Side-chain replacements in a nanobody against a NusB-like protein

A tyrosine at the end of a helix marked the site studied here, offering a binder both an aromatic ring and a stretch of accessible backbone. It belonged to the N utilization substance protein B homolog-like protein of GvMRE, an endosymbiont of Glomus versiforme, and the binder was a nanobody.

Target sequence: MSSYASFFLDKQKIALLYKYYLLGDLSWLELAKDQAQTEKQKTKIAWFLSCQEKEKYLITQIESKLKANWSFSRLLPLEKAVLVYATYEIFFTEEIFIPAFINQIIDFSKRYLEEDKYKYINKVLDLIYKSKQ

Starting nanobody: QVQLVESGGGLVQAGGTLKLSCAASGSSFIILAMAWYRQAPGKQRELVASITSSGSINYADSVKGRFTISKDNAENTLYLRMNSLKPEDTAVYYCKATIVKEFREGDYWGQGTQVTVSS

Predicted structure:
Amino acid sequence: MSSYASFFLDKQKIALLYKYYLLGDLSWLELAKDQAQTEKQKTKIAWFLSCQEKEKYLITQIESKLKANWSFSRLLPLEKAVLVYATYEIFFTEEIFIPAFINQIIDFSKRYLEEDKYKYINKVLDLIYKSKQ
Amino acid sequence: QVQLVESGGGLVQAGGTLKLSCAASGSSFIILAMAWYRQAPGKQRELVASITSSGSINYADSVKGRFTISKDNAENTLYLRMNSLKPEDTAVYYCKATIVKEFREGDYWGQGTQVTVSS
């Protein structure tokens, strides 16, 4: 019942958001829905749609934790995807151990984002976590 | 569609230098890592060098100090500079990219470029 340890970062959810932020539109979405054959794939599409429904709220949360002269629009597409994915899971996924999940996001960011980008992502997500408490 | 196209192979004398390139084309996917592999006739394909999208690098012991992997993120292009080439470096060199799309994570391979080092 109280197992937090099973929630793992989903790179494919990040890839859905990355595609959206890179292309700047949803023209690809109908094809992606047609290509979703398994229940797991359909669940990721449903997750993405829920994420789009909450996007304004998620972006507002992220922007409130960025430095004063920064905005969400100035972030690179993969940075946007990582932050929106993580923020969604922090707010809306039940029975998640958030500190361990943030560690997974930071490990991903260290491995796959340029330079020291993981540092600001860690600060933003820590502040989001604290604000939820 | 993801396509990887290698170039820069050829014939070179021992002690020489070559620079391989691999251009990744396509859009809307995350490249997690890229790598060079090589395969000599009758042998298994082996890792030569790899680089993650953050720039973390690994080399096979047999090429360490002689080969340099690098990437250009703006052009999605992977490079391998090969110095002090030896006849045993003769092989087909393949580019690999590890990519995440919305429904799969997997490896994509180029068709290879021949490197031949004469004694």
């Amino acid at each position: 019942m109280s197992s937090y340890a099973s929630f793992f970062l989903d790179k494919q959810k990040i890839a859905l958001l990355y595609k959206y932020y890179l292309l700047g539109d949803l023209s690809w979405l109908e094809l992606a829905k047609d290509q979703a054959q398994t229940e797991k794939q359909k669940t990721k599409i449903a997750w993405f749609l829920s994420c789009q429904e909450k996007e304004k709220y998620l972006i507002t949360q992220i922007e409130s934790k960025l430095k004063a002269n920064w905005s969400f629009s100035r972030l690179l597409p993969l940075e946007k995807a990582v932050l929106v994915y993580a923020t969604y899971e922090i707010f809306f996924t039940e029975e998640i151990f958030i500190p361990a999940f943030i560690n997974q996001i930071i490990d991903f960011s260290k491995r796959y984002l340029e330079e020291d980008k993981y540092k600001y992502i860690n600060k933003v997500l820590d502040l989001i976590y604290k604000s939820k408490q | 569609q993801v396509q990887l196209v290698e170039s820069g192979g050829g014939l070179v004398q021992a002690g020489g230098t070559l620079k391989l390139s691999c251009a990744a084309s396509g859009s809307s996917f995350i490249i997690l890592a890229m790598a060079w592999y090589r395969q000599a006739p009758g042998k298994q394909r082996e890792l030569v060098a790899s680089i993650t999208s953050s720039g973390s690098i690994n080399y096979a012991d047999s090429v360490k100090g002689r080969f340099t992997i690098s990437k250009d993120n703006a052009e999605n292009t992977l490079y391998l500079r090969m110095n002090s080439l030896k006849p045993e470096d003769t092989a087909v060199y393949y580019c690999k990219a590890t990519i995440v799309k919305e429904f799969r994570e997997g490896d994509y391979w180029g068709q290879g470029t021949q490197v031949t080092v004469s004694s």

All structures and outcomes below were computed, and none was checked by experiment. Residues are numbered sequentially along each chain, without an antibody numbering scheme.

In the starting model, that tyrosine, target Tyr112, met the nanobody's Leu32 in CDR1, while Thr52, Ser53 and Ser54 in CDR2 hydrogen-bonded to the target backbone at and just before it. Other residues of CDR1 and CDR3 lay along the target helix carrying Lys11 and Lys19. A script chose the replacements, and each mutant was built from, and compared with, the running best, initially the starting nanobody.

The first mutant combined Ile30→Leu in CDR1 with Ser54→Leu in CDR2, and predicted affinity fell steeply. Ile30 had rested against target Ile14, Ala15, Tyr18 and Leu78, and Ser54 had hydrogen-bonded to the backbone of target Lys110 and Arg111. The mutant could not be placed reliably. Leucine is bulkier than serine and lacks its hydroxyl, so it may have fitted poorly against that backbone, but the pair did not separate the two effects.

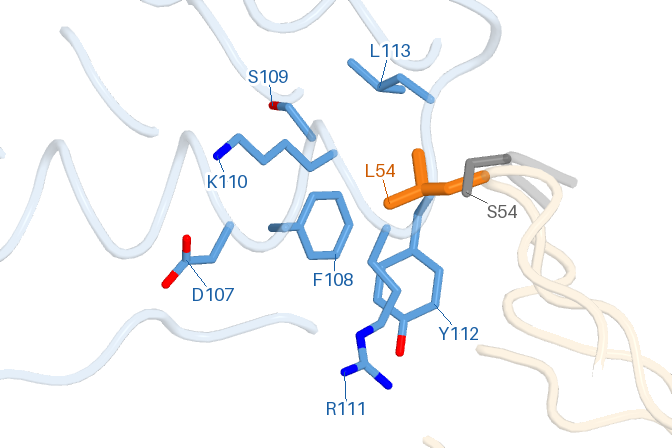
Ser54→Leu laid onto the earlier pose near target Lys110, Arg111 and Tyr112, with the old side chain gray, the new one orange and target residues blue. These views use one predicted model apiece and draw its polar contacts as dashes; the discussion ignores those that don't recur across predictions.

Phe103→Ser with Glu105→Gln, both in CDR3, gave a far poorer predicted binder. The Phe103 ring had nestled among target Gln35, Ala36, Gln41 and Ile45, and Glu105 had formed a salt bridge with target Lys11. No dependable complex emerged. Serine gave up a broad nonpolar surface and glutamine gave up a charge, and either loss could have been responsible.

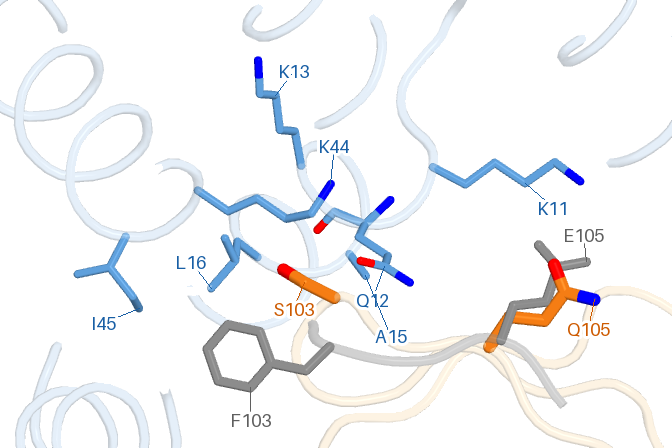
Phe103→Ser and Glu105→Gln laid onto the earlier pose, with target Lys11, Gln12, Lys44 and Ile45.

Ser28→Ala in CDR1 was predicted to be harmless, though no real gain, and the running best stayed as it was. Serine had touched target Lys19, and alanine kept that contact while also meeting Leu22 and Leu23. The hydroxyl therefore seemed dispensable, and additional contacts did not by themselves make a better design.

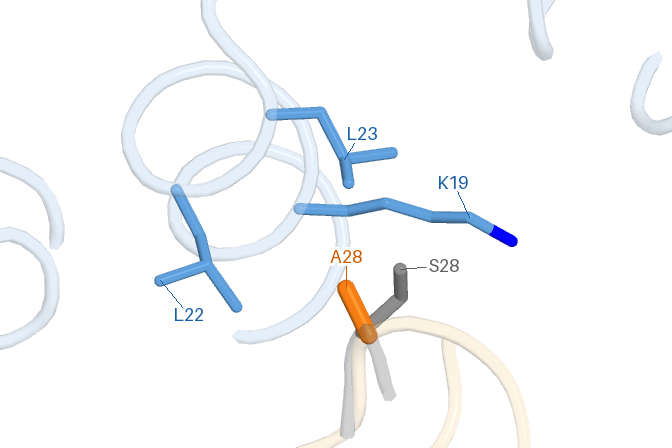
Ser28→Ala beside target Lys19, Leu22 and Leu23.

Phe103→Leu, made alone, was predicted to weaken binding greatly. Where the ring had sat between target Gln35, Ala36, Gln41 and Ile45, leucine yielded no trustworthy arrangement. Since leucine is also hydrophobic, the position apparently needed more than greasiness, perhaps the reach and flat face of a ring.

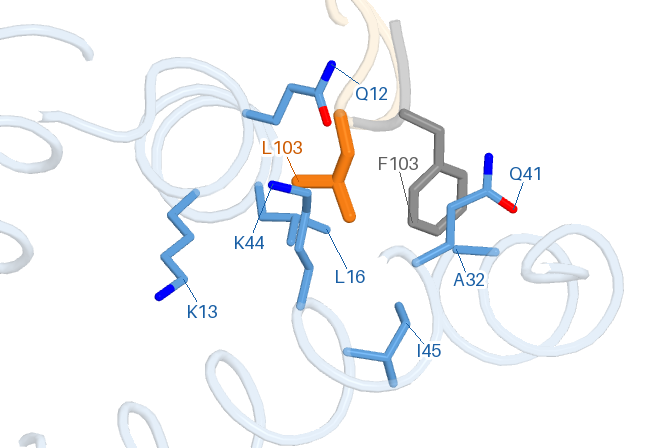
Phe103→Leu laid onto the earlier pose among target Leu16, Ala32, Gln41 and Ile45.

The CDR1 pair Ser28→Ile and Leu32→Val was predicted to be very harmful. Ser28 had lain against target Lys19 and Leu32 against target Phe108 and Tyr112, but the mutant's position was uncertain. Isoleucine may have crowded its neighbours, or the shorter valine may have failed to reach the aromatic rings.

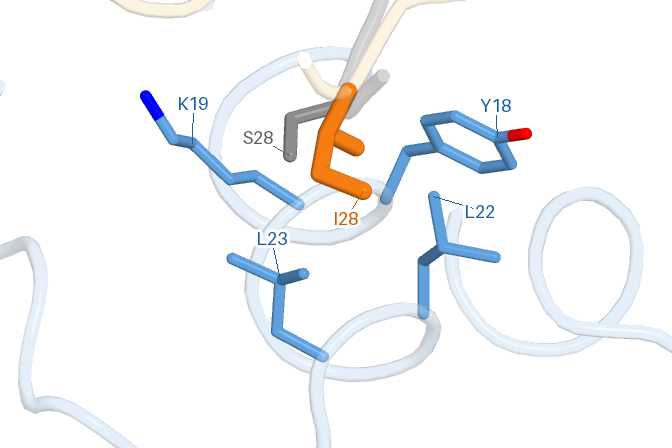
Ser28→Ile laid onto the earlier pose near target Tyr18, Lys19, Leu22 and Leu23.

With Leu32→His alone, predicted affinity fell. The nanobody adopted a different pose, in which the histidine met target Leu22 instead of the Phe108 and Tyr112 that leucine had touched. A polar ring was probably a poor match for that aromatic patch, and the shift suggested that Leu32 helped set the binder's orientation.

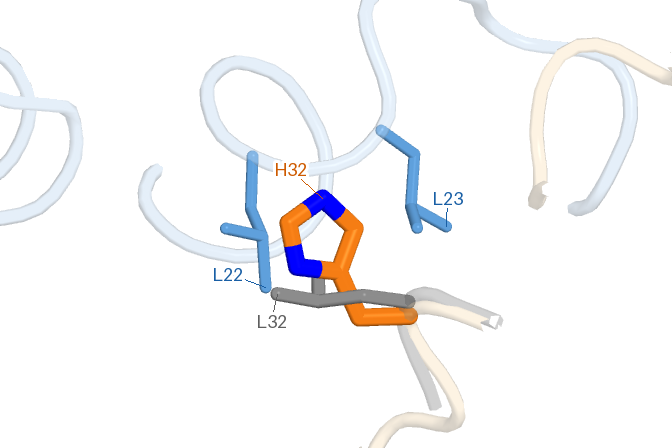
Leu32→His near target Leu22 and Leu23, with the old binder laid onto the new pose.

Lys101→Tyr in CDR3 made a poorer predicted binder. Both side chains only grazed target Gln12 and Ala15. Elsewhere, the backbone of binder Phe103 gained a hydrogen bond to target Gln12, while binder Ser54 lost its backbone-to-backbone bond with target Arg111. A peripheral replacement may thus have shifted how the loops sat, although its own contacts did not explain the decline.

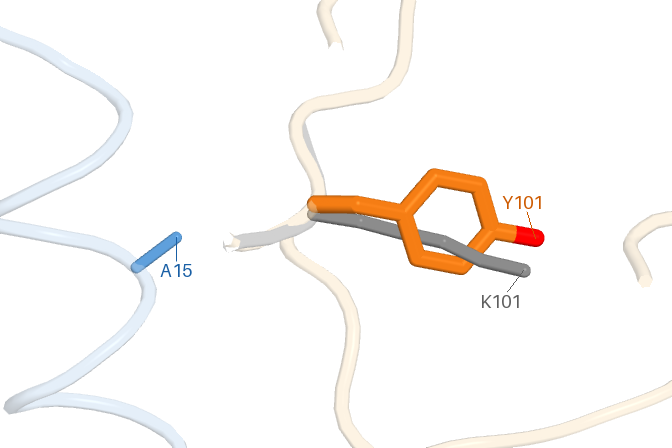
Lys101→Tyr beside target Ala15.

Ile30→Arg sent predicted affinity sharply down. Isoleucine had occupied the largely nonpolar patch formed by target Ile14, Ala15, Tyr18 and Leu78, and the arginine mutant found no convincing fit. Burying a long, charged side chain without an acidic partner is costly, which was the likely difficulty here.

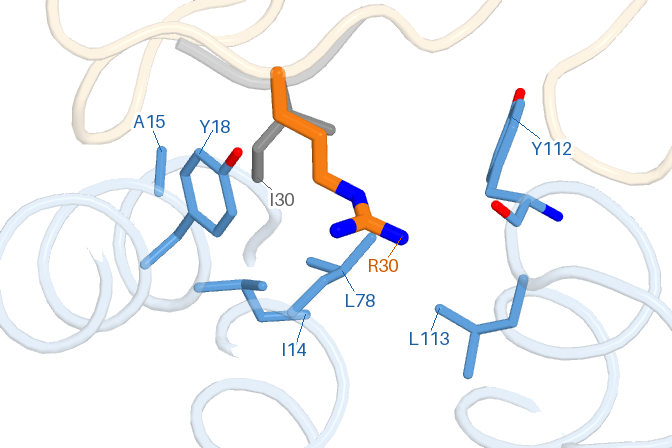
Ile30→Arg laid onto the earlier pose among target Ile14, Ala15, Tyr18 and Leu78.

Ile30→Leu together with Ser54→Phe was predicted to weaken binding severely. Neither the nonpolar contacts of position 30 nor the bonds from position 54 to the target's Lys110 and Arg111 backbone could be traced with confidence. As in the first mutant, a large hydrophobic residue had displaced a small hydrogen-bonding one. Both mutants also carried Leu30, however, so the cause remained open.

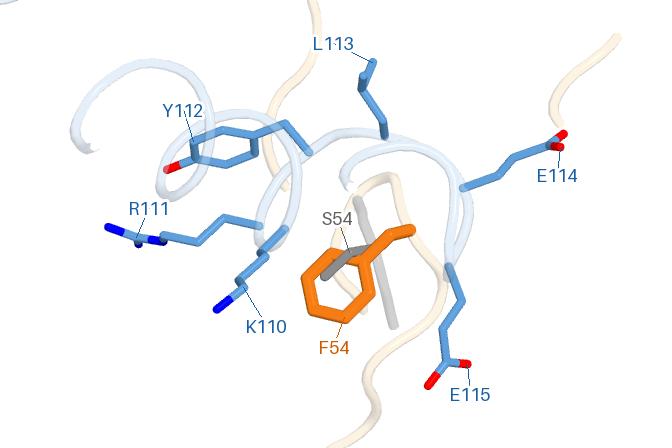
Ser54→Phe beside the target stretch from Lys110 to Glu115.

Ser28→Leu with Leu32→Phe produced a much poorer predicted binder. The original residues had touched target Lys19 and the Phe108 and Tyr112 rings, respectively, and the mutant had no well-defined placement. Adding a ring beside other rings can look attractive, but there may have been too little room for it, or for leucine at position 28.

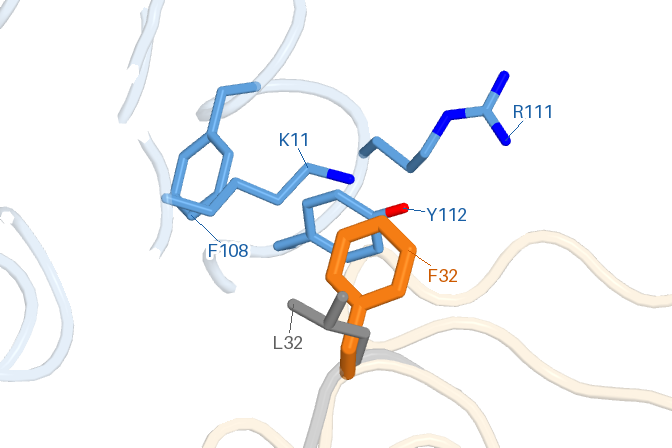
Leu32→Phe laid onto the earlier pose near target Lys11, Phe108, Arg111 and Tyr112.

Combining Ile30→Arg with Thr52→Trp in CDR2 was predicted to be highly harmful. Ile30 had filled its nonpolar patch and Thr52 had hydrogen-bonded to the backbone of target Arg111, whereas the mutant's contacts were too uncertain to read. Arginine alone had already caused a large predicted loss, so this result said little about tryptophan.

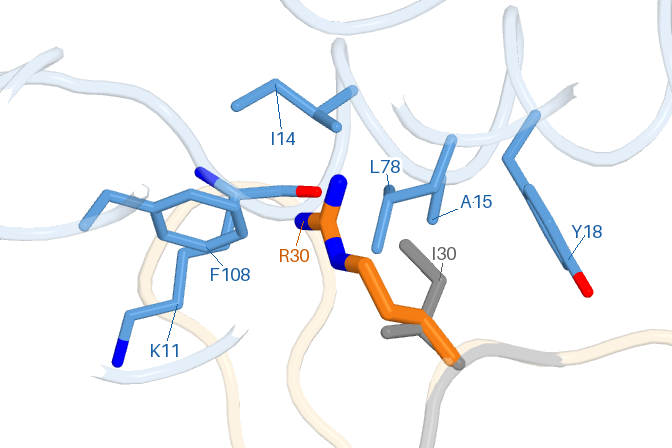
Ile30→Arg laid onto the earlier pose, with target Ile14, Tyr18, Leu78 and Phe108.

After Glu102→Tyr in CDR3, predicted affinity dropped a long way. Glutamate had leaned on target Leu16 and formed a salt bridge with target Lys19, and the tyrosine mutant could not be modelled in any settled position. Loss of the charge pair was a plausible cause, possibly compounded by the bulk of the ring.

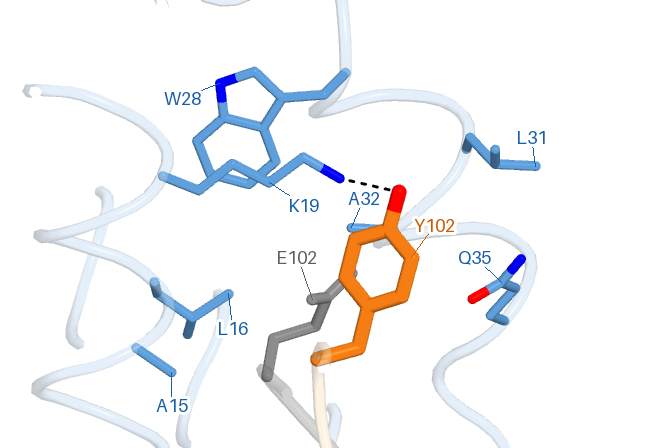
Glu102→Tyr near target Leu16, Lys19, Trp28 and Gln35.

Val100→Asp, also in CDR3, was predicted to weaken binding drastically. Valine had lain against target Lys11 and Gln12, and no credible complex formed with aspartate. A nearby lysine does not guarantee a home for an acid. Valine probably covered the hydrocarbon portions of those residues, and Lys11 already had a partner in binder Glu105.

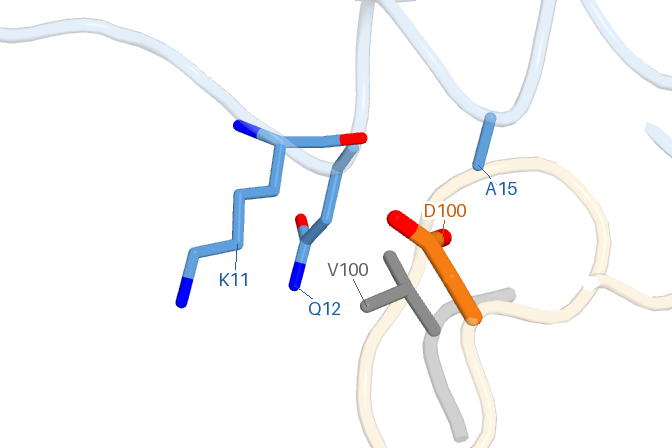
Val100→Asp laid onto the earlier pose beside target Lys11, Gln12 and Ala15.

Phe103→Trp was predicted to be harmful, though less so than leucine there. Tryptophan kept the contacts with target Gln35, Ala36, Gln41 and Ile45, reached Lys44 and hydrogen-bonded to the backbone of Ala32. Meanwhile, binder Val100 lost touch with target Gln12. The larger ring may have won its local contacts by displacing the rest of the loop, leaving phenylalanine the best fit among the residues tried.

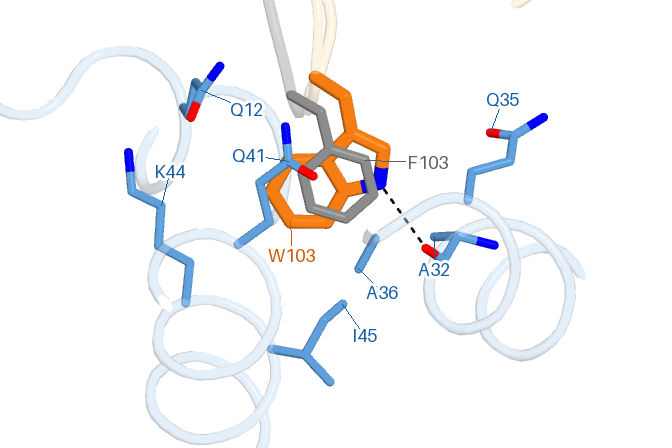
Phe103→Trp among target Ala32, Gln35, Ala36, Gln41, Lys44 and Ile45.

With Phe29→Tyr in CDR1, predicted affinity rose, and this mutant became the running best. Both rings merely brushed target Tyr18, so the contacts did not account for the gain. The added hydroxyl might have suited a partly exposed position or influenced the loop's shape, but that was conjecture.

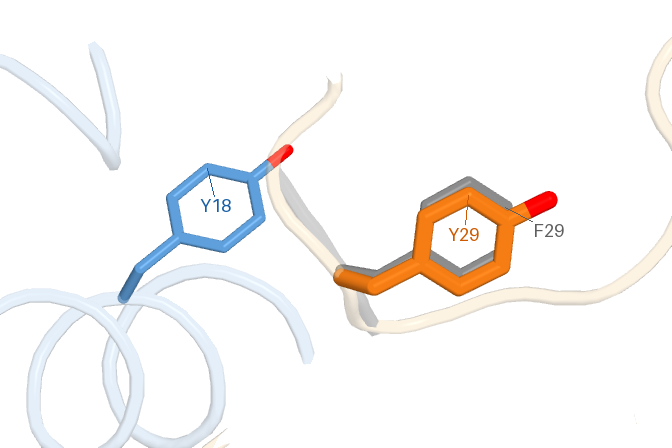
Phe29→Tyr beside target Tyr18.

On the Tyr29 background, Leu32→Met with Ser53→Ile gave a far poorer predicted binder and was not kept. Leu32 had contacted target Phe108 and Tyr112, and Ser53 had touched Tyr112 and hydrogen-bonded to its backbone. The mutant's placement was unreliable. Both replacements bore on the same target tyrosine, and either the more flexible methionine or the bulky, nonpolar isoleucine could have spoiled the fit.

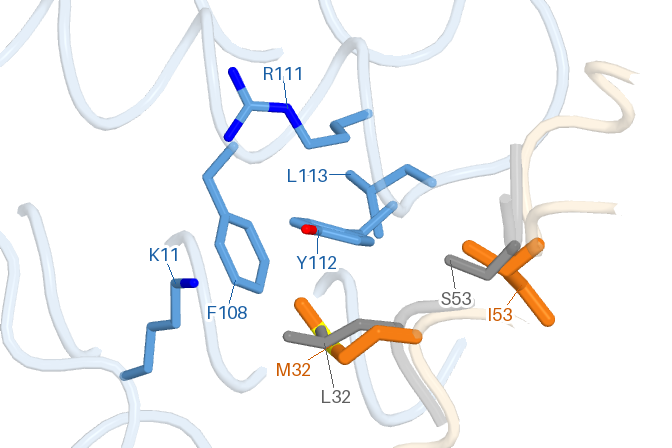
Leu32→Met and Ser53→Ile near target Phe108, Arg111, Tyr112 and Leu113.

Ser28→Ala with Ile30→Leu, again on the Tyr29 background, was predicted to strengthen binding and became the running best. Ala28 met target Leu22 and Leu23 in place of Lys19, while Leu30 kept Ala15, Tyr18 and Leu78 but left Ile14. Elsewhere, binder Val100 reached target Ala15, the backbone of binder Phe103 hydrogen-bonded to target Gln12, and binder Ser54 lost its bond to the backbone of target Lys110.

These modest nonpolar changes may have let the whole nanobody settle a little differently. Neither could take the credit alone, since Ala28 had been neutral before Tyr29 arrived and Leu30 was never tested singly. The result did suggest that the Ser54 replacements had been the main trouble in the earlier Leu30 mutants.

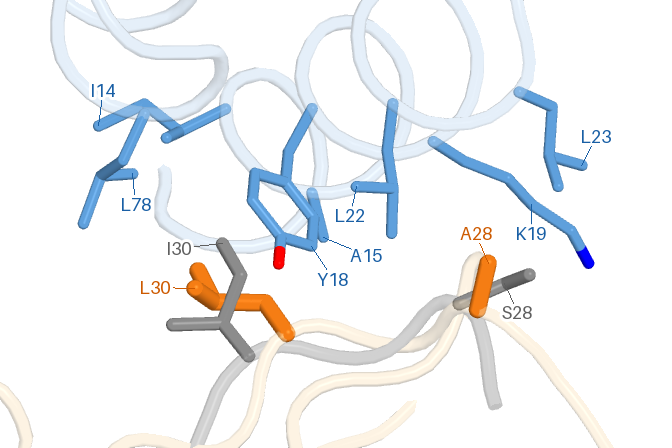
Ser28→Ala and Ile30→Leu with target Ala15, Tyr18, Leu22, Leu23 and Leu78.

That mutant, carrying Ser28→Ala, Phe29→Tyr and Ile30→Leu, was the best overall. It was a far better predicted binder than the starting nanobody, and its interface was modelled with confidence.

Final nanobody: QVQLVESGGGLVQAGGTLKLSCAASGSAYLILAMAWYRQAPGKQRELVASITSSGSINYADSVKGRFTISKDNAENTLYLRMNSLKPEDTAVYYCKATIVKEFREGDYWGQGTQVTVSS

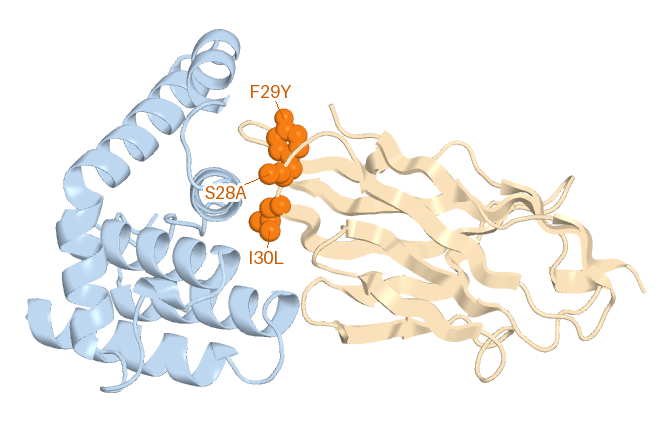
The whole final complex, with the target pale blue, the binder pale orange and the side chains that differ from the start as orange spheres.

Taken together, the predictions favored nonpolar side chains of closely matched size in CDR1: alanine at 28 beside target Leu22 and Leu23, leucine at 30 against Ala15, Tyr18 and Leu78, and leucine at 32 against Phe108 and Tyr112. Tyrosine was preferred at 29 for unclear reasons. In CDR2 they favored keeping the small, polar Thr52, Ser53 and Ser54, which bonded to the target backbone at Arg111 and Tyr112, although these were only ever replaced alongside other positions. In CDR3 they favored valine at 100, phenylalanine at 103, and glutamates at 102 and 105 facing target Lys19 and Lys11, with firmer evidence for 102.

The changes to avoid, by the same predictions, were a charged residue at 30 or 100, histidine at 32, tyrosine at 101 or 102, a smaller or larger side chain at 103, and probably bulk in CDR2. The predicted gains came from conservative replacements in CDR1 that left the salt bridges and the CDR2 hold on the target backbone largely intact.